How does a small protein hold on to a surface that is both greasy and charged? The site in question, on the regulatory protein MerR from Planctomycetia, set a tryptophan, a tyrosine and several leucines beside arginines and a glutamate. A partner had to cover the nonpolar groups without stranding the charges away from water. All the structures and effects on binding described here came from computer prediction, and none was measured.

The target sequence was: MTELQNIEERLARIEDVLQSLQLPKKEKYFYSTAEVAERLGLSQWYVRRLCALGEIKAEKHPENGRFLIPAKEVQRIESRRDALK

The starting design, a 94-residue minibinder, was: NLKSPNEVFDELLDRVFDRIVERQLGGVSDRDLRRRVKLKILFRLHVFRQYLMRRYGGYEYIIPEQRREIERELERLARRIERDAARQVREELQ

Folding the sequences together gives this model.
């Protein structure tokens, strides 16, 4: 019984180490409206409307027109939400 | 054909949002005023959407009777939102 649990725990630690060895995320990264919605506990509908109004800074994907929200913008929104009640 | 809660909510809320904006802000050129009023409308509709998720979000599909009930509730809210939006526009354009 504990043999499988020990193996799973070792795999989880290895995954953590591999994740920490993957350098870094200075490069730009975009989130979808669905991902931002999930992260903030909001509906995707609300996030899309906020993007359309310019309240969430977003770029549009050149091929499909979907909003791409820069990671820096997500950090900004999270910082303001946490600081403001 | 029957639609999911999310499909119904988004369809109805998009329709009402666009309608209120056109009716109450279509003649307003002040960009900051338009933005502030739109945000108030959007937030109130967002809060209503949270209510809809609590009441109807557990169904796989929304049946016609439920859709009609949702529409009636939404229209009552929309009238209140429109009244408040019109008042704000008048007050800020003085």
């Amino acid at each position: 019984m504990t043999e499988l649990q020990n193996i799973e725990e070792r795999l989880a630690r290895i995954e953590d180490v591999l994740q920490s060895l993957q350098l870094p995320k200075k490069e730009k990264y975009f989130y979808s409206t669905a991902e931002v919605a999930e992260r903030l506990g909001l509906s995707q509908w609300y996030v899309r409307r906020l993007c359309a109004l310019g309240e969430i800074k977003a770029e549009k994907h050149p091929e499909n027109g979907r909003f791409l929200i820069p990671a820096k913008e997500v950090q900004r929104i999270e910082s303001r939400r946490d600081a403001l009640k | 054909n029957l639609k999911s809660p999310n499909e119904v909510f988004d369809e109805l809320l998009d329709r009402v949002f666009d309608r209120i904006v056109e009716r109450q802000l279509g003649g307003v050129s002040d960009r900051d005023l338009r933005r502030r009023v739109k945000l108030k409308i959007l937030f109130r509709l967002h809060v209503f959407r949270q209510y809809l998720m609590r009441r109807y979000g557990g169904y796989e599909y929304i049946i016609p009777e439920q859709r009609r009930e949702i529409e009636r509730e939404l229209e009552r809210l929309a009238r209140r939102i429109e009244r408040d939006a019109a008042r704000q526009v008048r007050e800020e354009l003085q």

The binder met the site with two helices. On the first, D10 and L13 lay against the target's W45, and D10 paired with target R48. Binder D14 hydrogen-bonded to W45 and joined D18 in salt bridges to target R49, against which binder F17 also rested.

On the second helix, binder L42 sat among the target's W45, Y46, R49 and L50. Toward one end, the binder's R35, K38 and L39 met target L53 and E55. Toward the other, its L45, H46 and R49 met target S43, W45 and Y46. Both chains had an L42 and an R49, so ownership matters. Every substitution was in the binder.

The first round tried H46M, and predicted binding was essentially unchanged. Histidine had packed against target Y46, and methionine did the same, suggesting that a flexible, nonpolar chain could stand in for the imidazole ring. The starting design stayed in place.

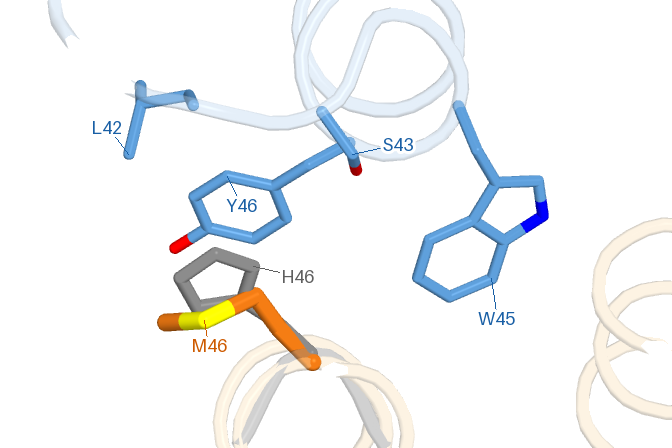
H46M is shown near target L42, S43, W45 and Y46, with the old side chain gray, the new one orange and target residues blue. These views use one predicted model apiece and draw its polar contacts as dashes; the discussion ignores those that don't recur across predictions.

K38A+F43L came next and also left predicted binding about level. On the second helix, alanine kept the lysine's contact with target L53, so the long charged chain seemed unnecessary for it. L43 settled against target Y46, which phenylalanine had only grazed, and binder L42 now reached L53. The extra packing brought no net gain, and the pair was dropped.

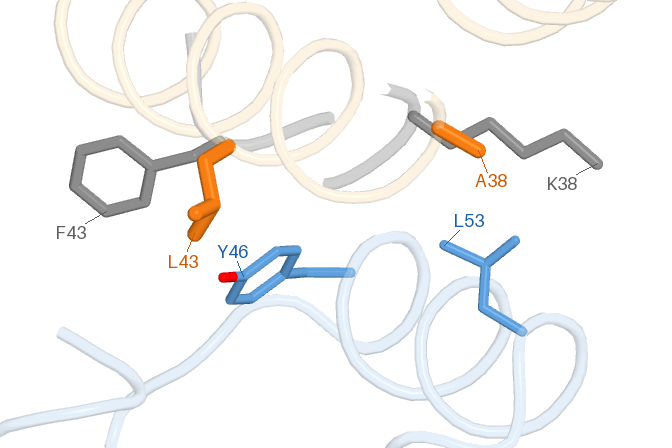
K38A+F43L is shown with target Y46 and L53.

With D14I+F17E, predicted binding was sharply reduced, and the binder could no longer be placed reliably. Isoleucine could offer neither the aspartate's hydrogen bond to target W45 nor its salt bridge to target R49, while glutamate replaced the ring that had lain against that arginine. Either loss might have been responsible.

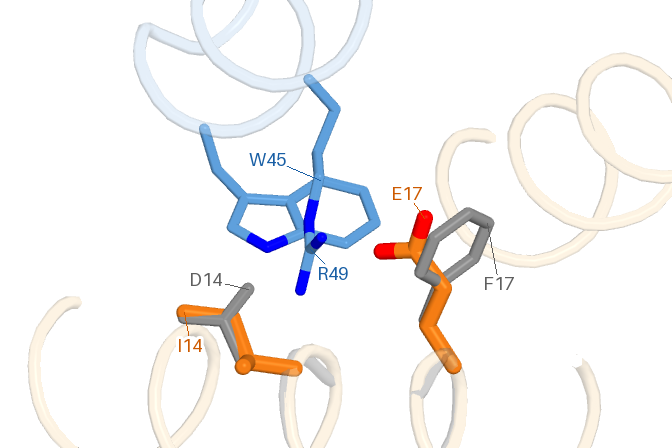
D14I+F17E is laid onto the earlier design's pose beside target W45 and R49.

L39Y was predicted to improve binding. The leucine, on the second helix, had touched target L53 and E55. Tyrosine kept both and also reached target L50. Its larger ring probably covered more of the leucine patch, with a hydroxyl suited to the polar border. This became the best design so far.

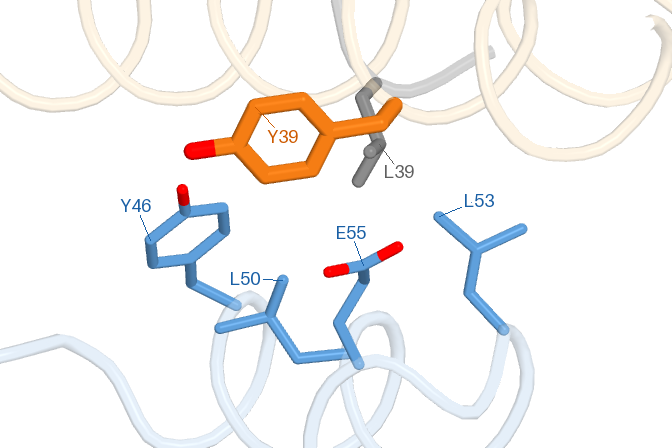
L39Y is shown with target Y46, L50, L53 and E55.

On that background, D10N made no appreciable difference to predicted binding. In the best design so far, D10 packed against target W45 without a steady salt bridge to R48, and the similarly shaped asparagine preserved that packing. The charge appeared dispensable, but the aspartate stayed.

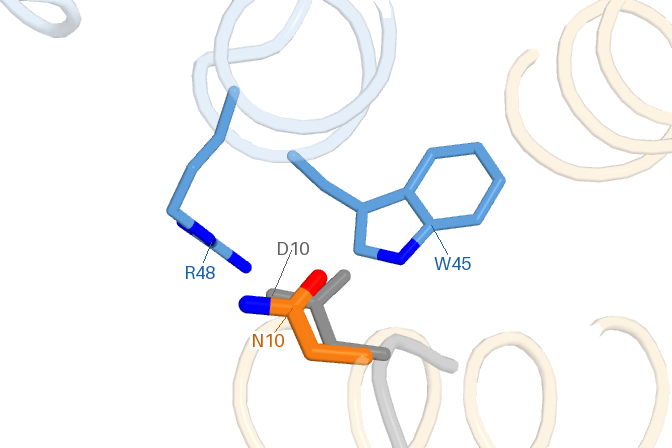
D10N is shown with target W45 and R48.

V28I+R49Y was predicted to impair binding. Binder position 28, in a loop, made no lasting target contact with either side chain, and tyrosine at 49 met target S43 and W45 as arginine had. Elsewhere the interface shifted. Binder D14 gained a salt bridge to R48, F17 reached W45 and F43 reached Y46, while D10 left W45 and Y39 left L53. These exchanges did not clearly explain the decline or show which substitution caused it, and neither was kept.

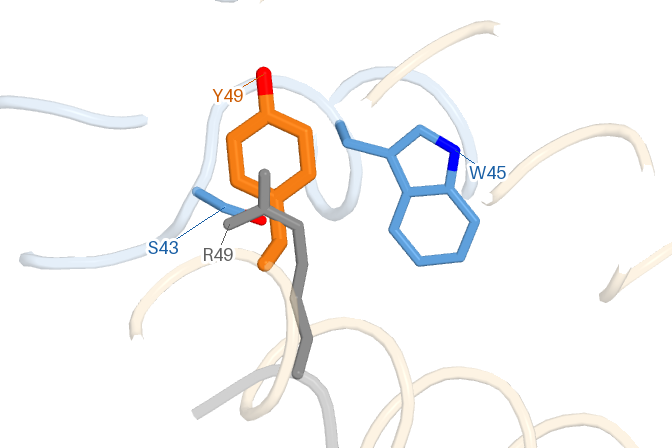
R49Y is shown with target S43 and W45.

The next round, D14F+R35M, cut predicted binding severely and yielded no dependable arrangement of the complex. Phenylalanine removed the carboxylate that had engaged target W45 and R49. On the second helix, methionine might have imitated the arginine's packing against target L53, but could not form its salt bridge to E55. The two effects could not be separated.

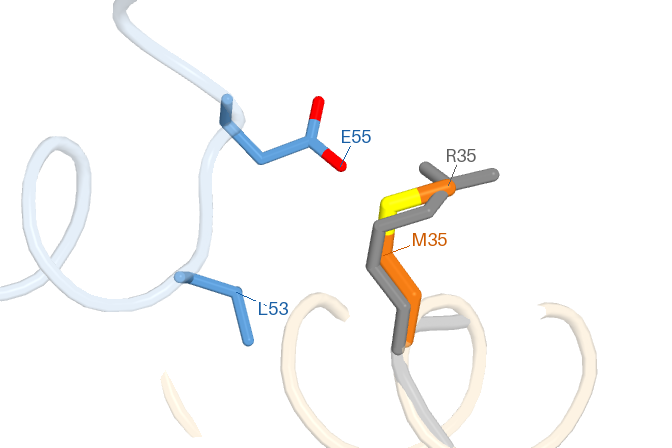
R35M is laid onto the earlier design's pose beside target L53 and E55.

F17E was then tested alone, and it greatly reduced predicted binding. The glutamate did form a salt bridge with target R49, where phenylalanine had packed. But binder D18 lost its own bridge to that arginine, and binder L42 lost touch with target Y46 and L50, although binder L45 gained contact with W45. Apparently one ion pair had merely displaced another, at the expense of nonpolar packing. An arginine has a flat face and a hydrocarbon stalk as well as a charge, and an aromatic neighbor can suit it well.

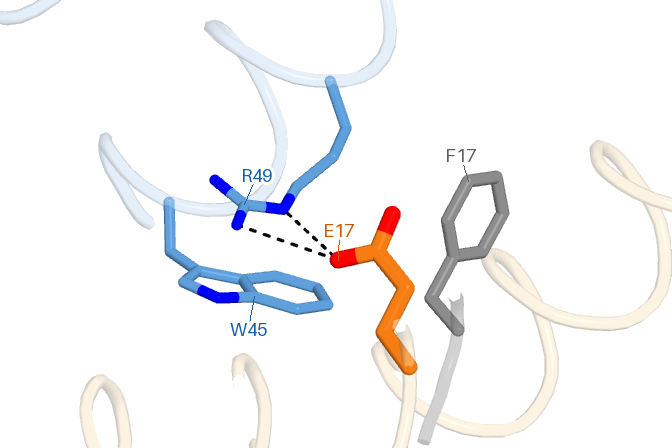
F17E is shown with target W45 and R49.

Predicted binding also fell steeply with D14H+L42E, for which no trustworthy pose emerged. Histidine gave up the negative charge at binder position 14. Glutamate put a charge where leucine had nestled among target W45, Y46, R49 and L50. Burying a carboxylate there would probably be costly, even near an arginine, though this pair did not isolate that cost.

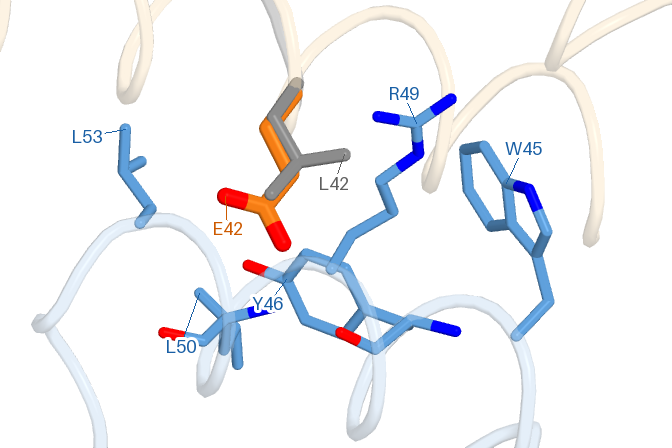
L42E is laid onto the earlier design's pose among target W45, Y46, R49, L50 and L53.

H46F was predicted to impair binding severely. The histidine's contact with target Y46 gave way to an uncertain placement of the whole binder. Since methionine had been tolerated, losing polarity was an unlikely cause. Perhaps the larger, rigid ring could not fit where a flexible chain could.

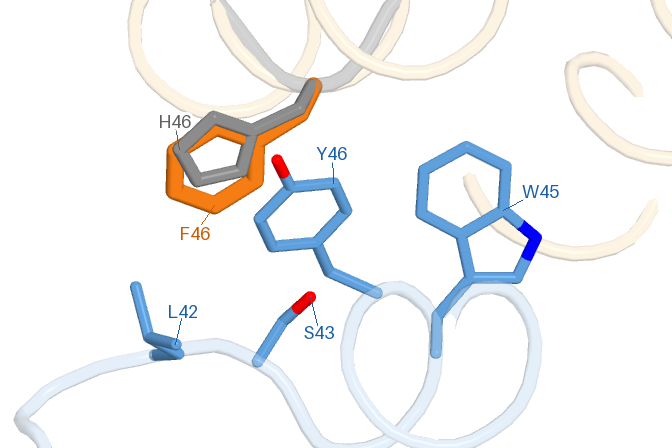
H46F is laid onto the earlier design's pose near target L42, S43, W45 and Y46.

At the same position, H46P produced a large drop in predicted binding, again without a reliable pose. Proline lacks the backbone NH that a helix uses for hydrogen bonding. It may have distorted the second helix, besides offering less reach toward target Y46 than histidine or methionine.

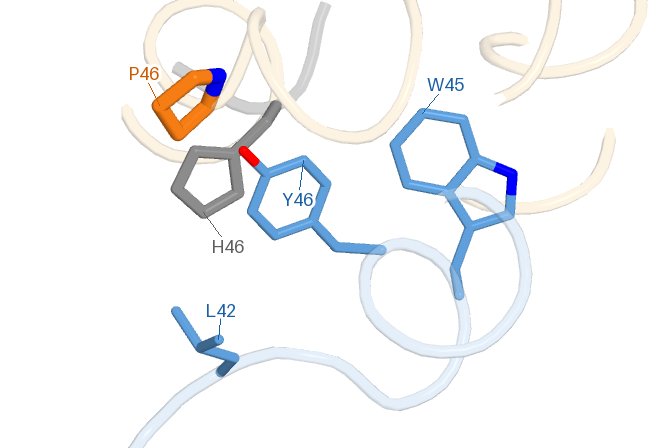
H46P is laid onto the earlier design's pose near target L42, W45 and Y46.

When L42R was tried, predicted binding was greatly reduced and the modelled complex lost definition. A compact leucine amid target W45, Y46, R49 and L50 had become a long cation next to the target's own arginine. Together with the earlier glutamate variant, this suggested a central position that needed hydrocarbon and accommodated charge poorly.

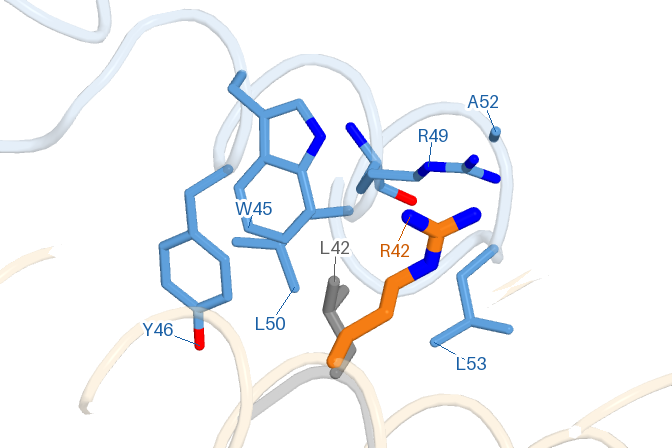
L42R is laid onto the earlier design's pose among target W45, Y46, R49, L50, A52 and L53.

D14E, too, was predicted to impair binding heavily. Glutamate kept the charge and added just one methylene, yet no convincing pose remained. The likely lesson was geometric: aspartate held its carboxylate at a distance that served both the indole NH of target W45 and the guanidinium of target R49. That reading also fitted the pairs containing isoleucine, phenylalanine or histidine here.

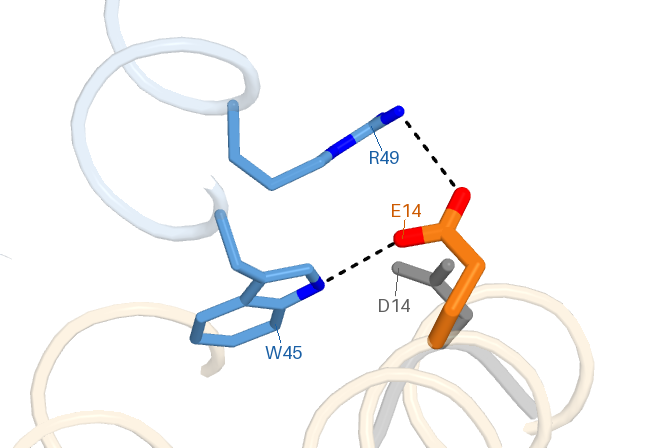
D14E is shown with target W45 and R49.

K38A+R76E improved predicted binding. Alanine again kept the contact with target L53, while binder Y39 lost its own. Position 76, on the binder's third helix, had no persistent target contact before or after. The contacts therefore did not explain the gain. Both substitutions made the binder less positive, which may have eased its approach to a site bearing arginines, but neither could be credited alone. Both joined L39Y in the best design so far.

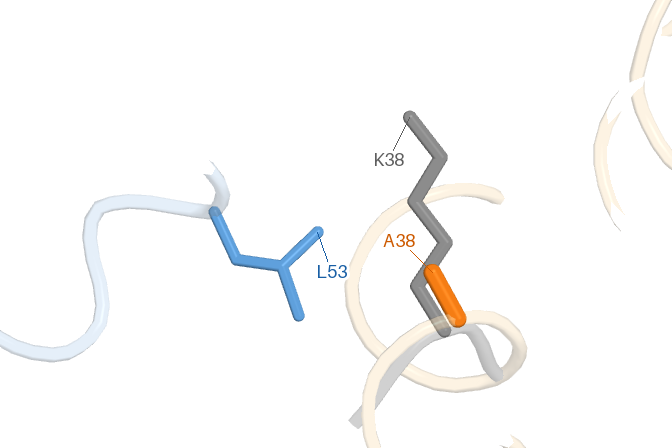
K38A is shown with target L53.

R31E followed, and predicted binding was improved. Neither arginine nor glutamate at this position on the second helix held a contact with the target. Longer-range electrostatics could have contributed, as could a more stable helix, since acidic residues tend to suit a helix's N-terminal end. The substitution was carried forward.

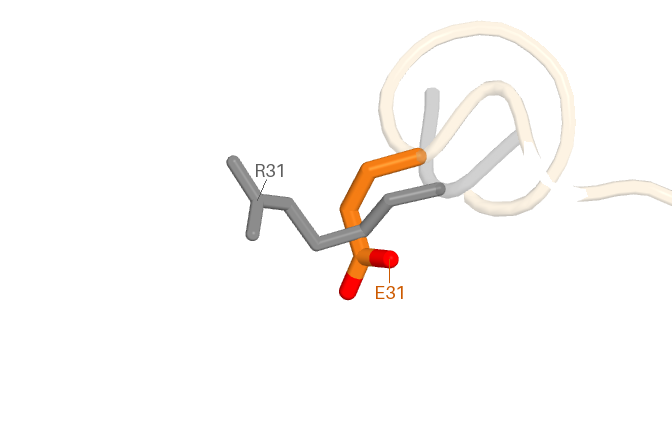
R31E is shown with no target residue close enough to be drawn.

Y39L+V47R reduced predicted binding. Returning to leucine traded the tyrosine's contact with target L50 for one with L53, while retaining E55. Arginine at binder position 47, where valine had made no stable contact, hydrogen-bonded to the backbone of the target's terminal K85. The decline was consistent with the earlier advantage of tyrosine, although the added arginine may have contributed. The pair was set aside.

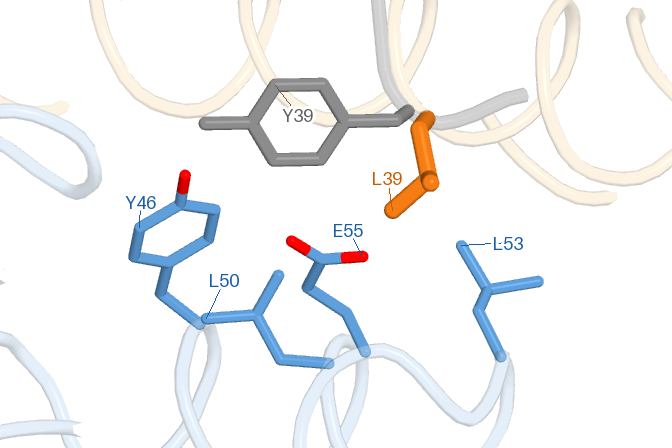
Y39L is shown with target Y46, L50, L53 and E55.

With Q50E, predicted binding was strongly reduced. The glutamine, on the second helix, had no regular target contact, and glutamate only brushed target S43, which hardly explained so large an effect. Adding negative charge was evidently not a general recipe, and the glutamine stayed.

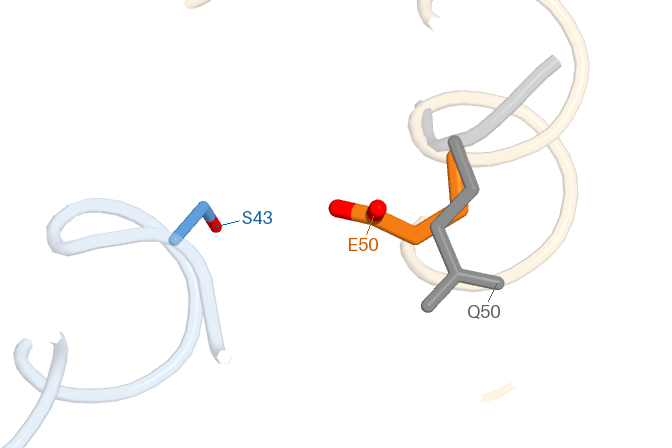
Q50E is shown with target S43.

The best design overall thus carried R31E+K38A+Y39's introduction by L39Y, together with R76E. Its predicted binding was greatly improved over the start, with a confidently modelled interface.

Its sequence was: NLKSPNEVFDELLDRVFDRIVERQLGGVSDEDLRRRVAYKILFRLHVFRQYLMRRYGGYEYIIPEQRREIERELEELARRIERDAARQVREELQ

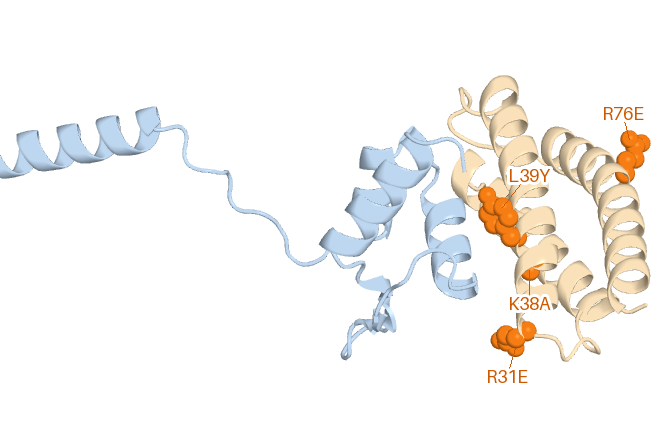
The whole final complex is shown with the target pale blue, the binder pale orange and side chains that differ from the start as orange spheres.

What, then, did this target want? The predictions favored a nonpolar center, with binder L42 against target W45, Y46, R49, L50 and L53. Beside it they favored a short carboxylate, binder D14, bridging target W45 and R49, with aromatic F17 covering that arginine and D18 pairing with it. Tyrosine was preferred to leucine at binder position 39, reaching target L50 and E55. Alanine sufficed at 38, histidine or methionine served at 46, and aspartate or asparagine at 10. Binder L13, R35 and R49 completed the interface, though none was tested alone.

The predictions argued against charge at binder position 42, an acid at 17 or 50, even a slight lengthening of D14, and phenylalanine or proline at 46. Away from the contact surface, they favored glutamate over arginine at 31 and, together with K38A, at 76, so the value of an added negative charge depended on where it sat.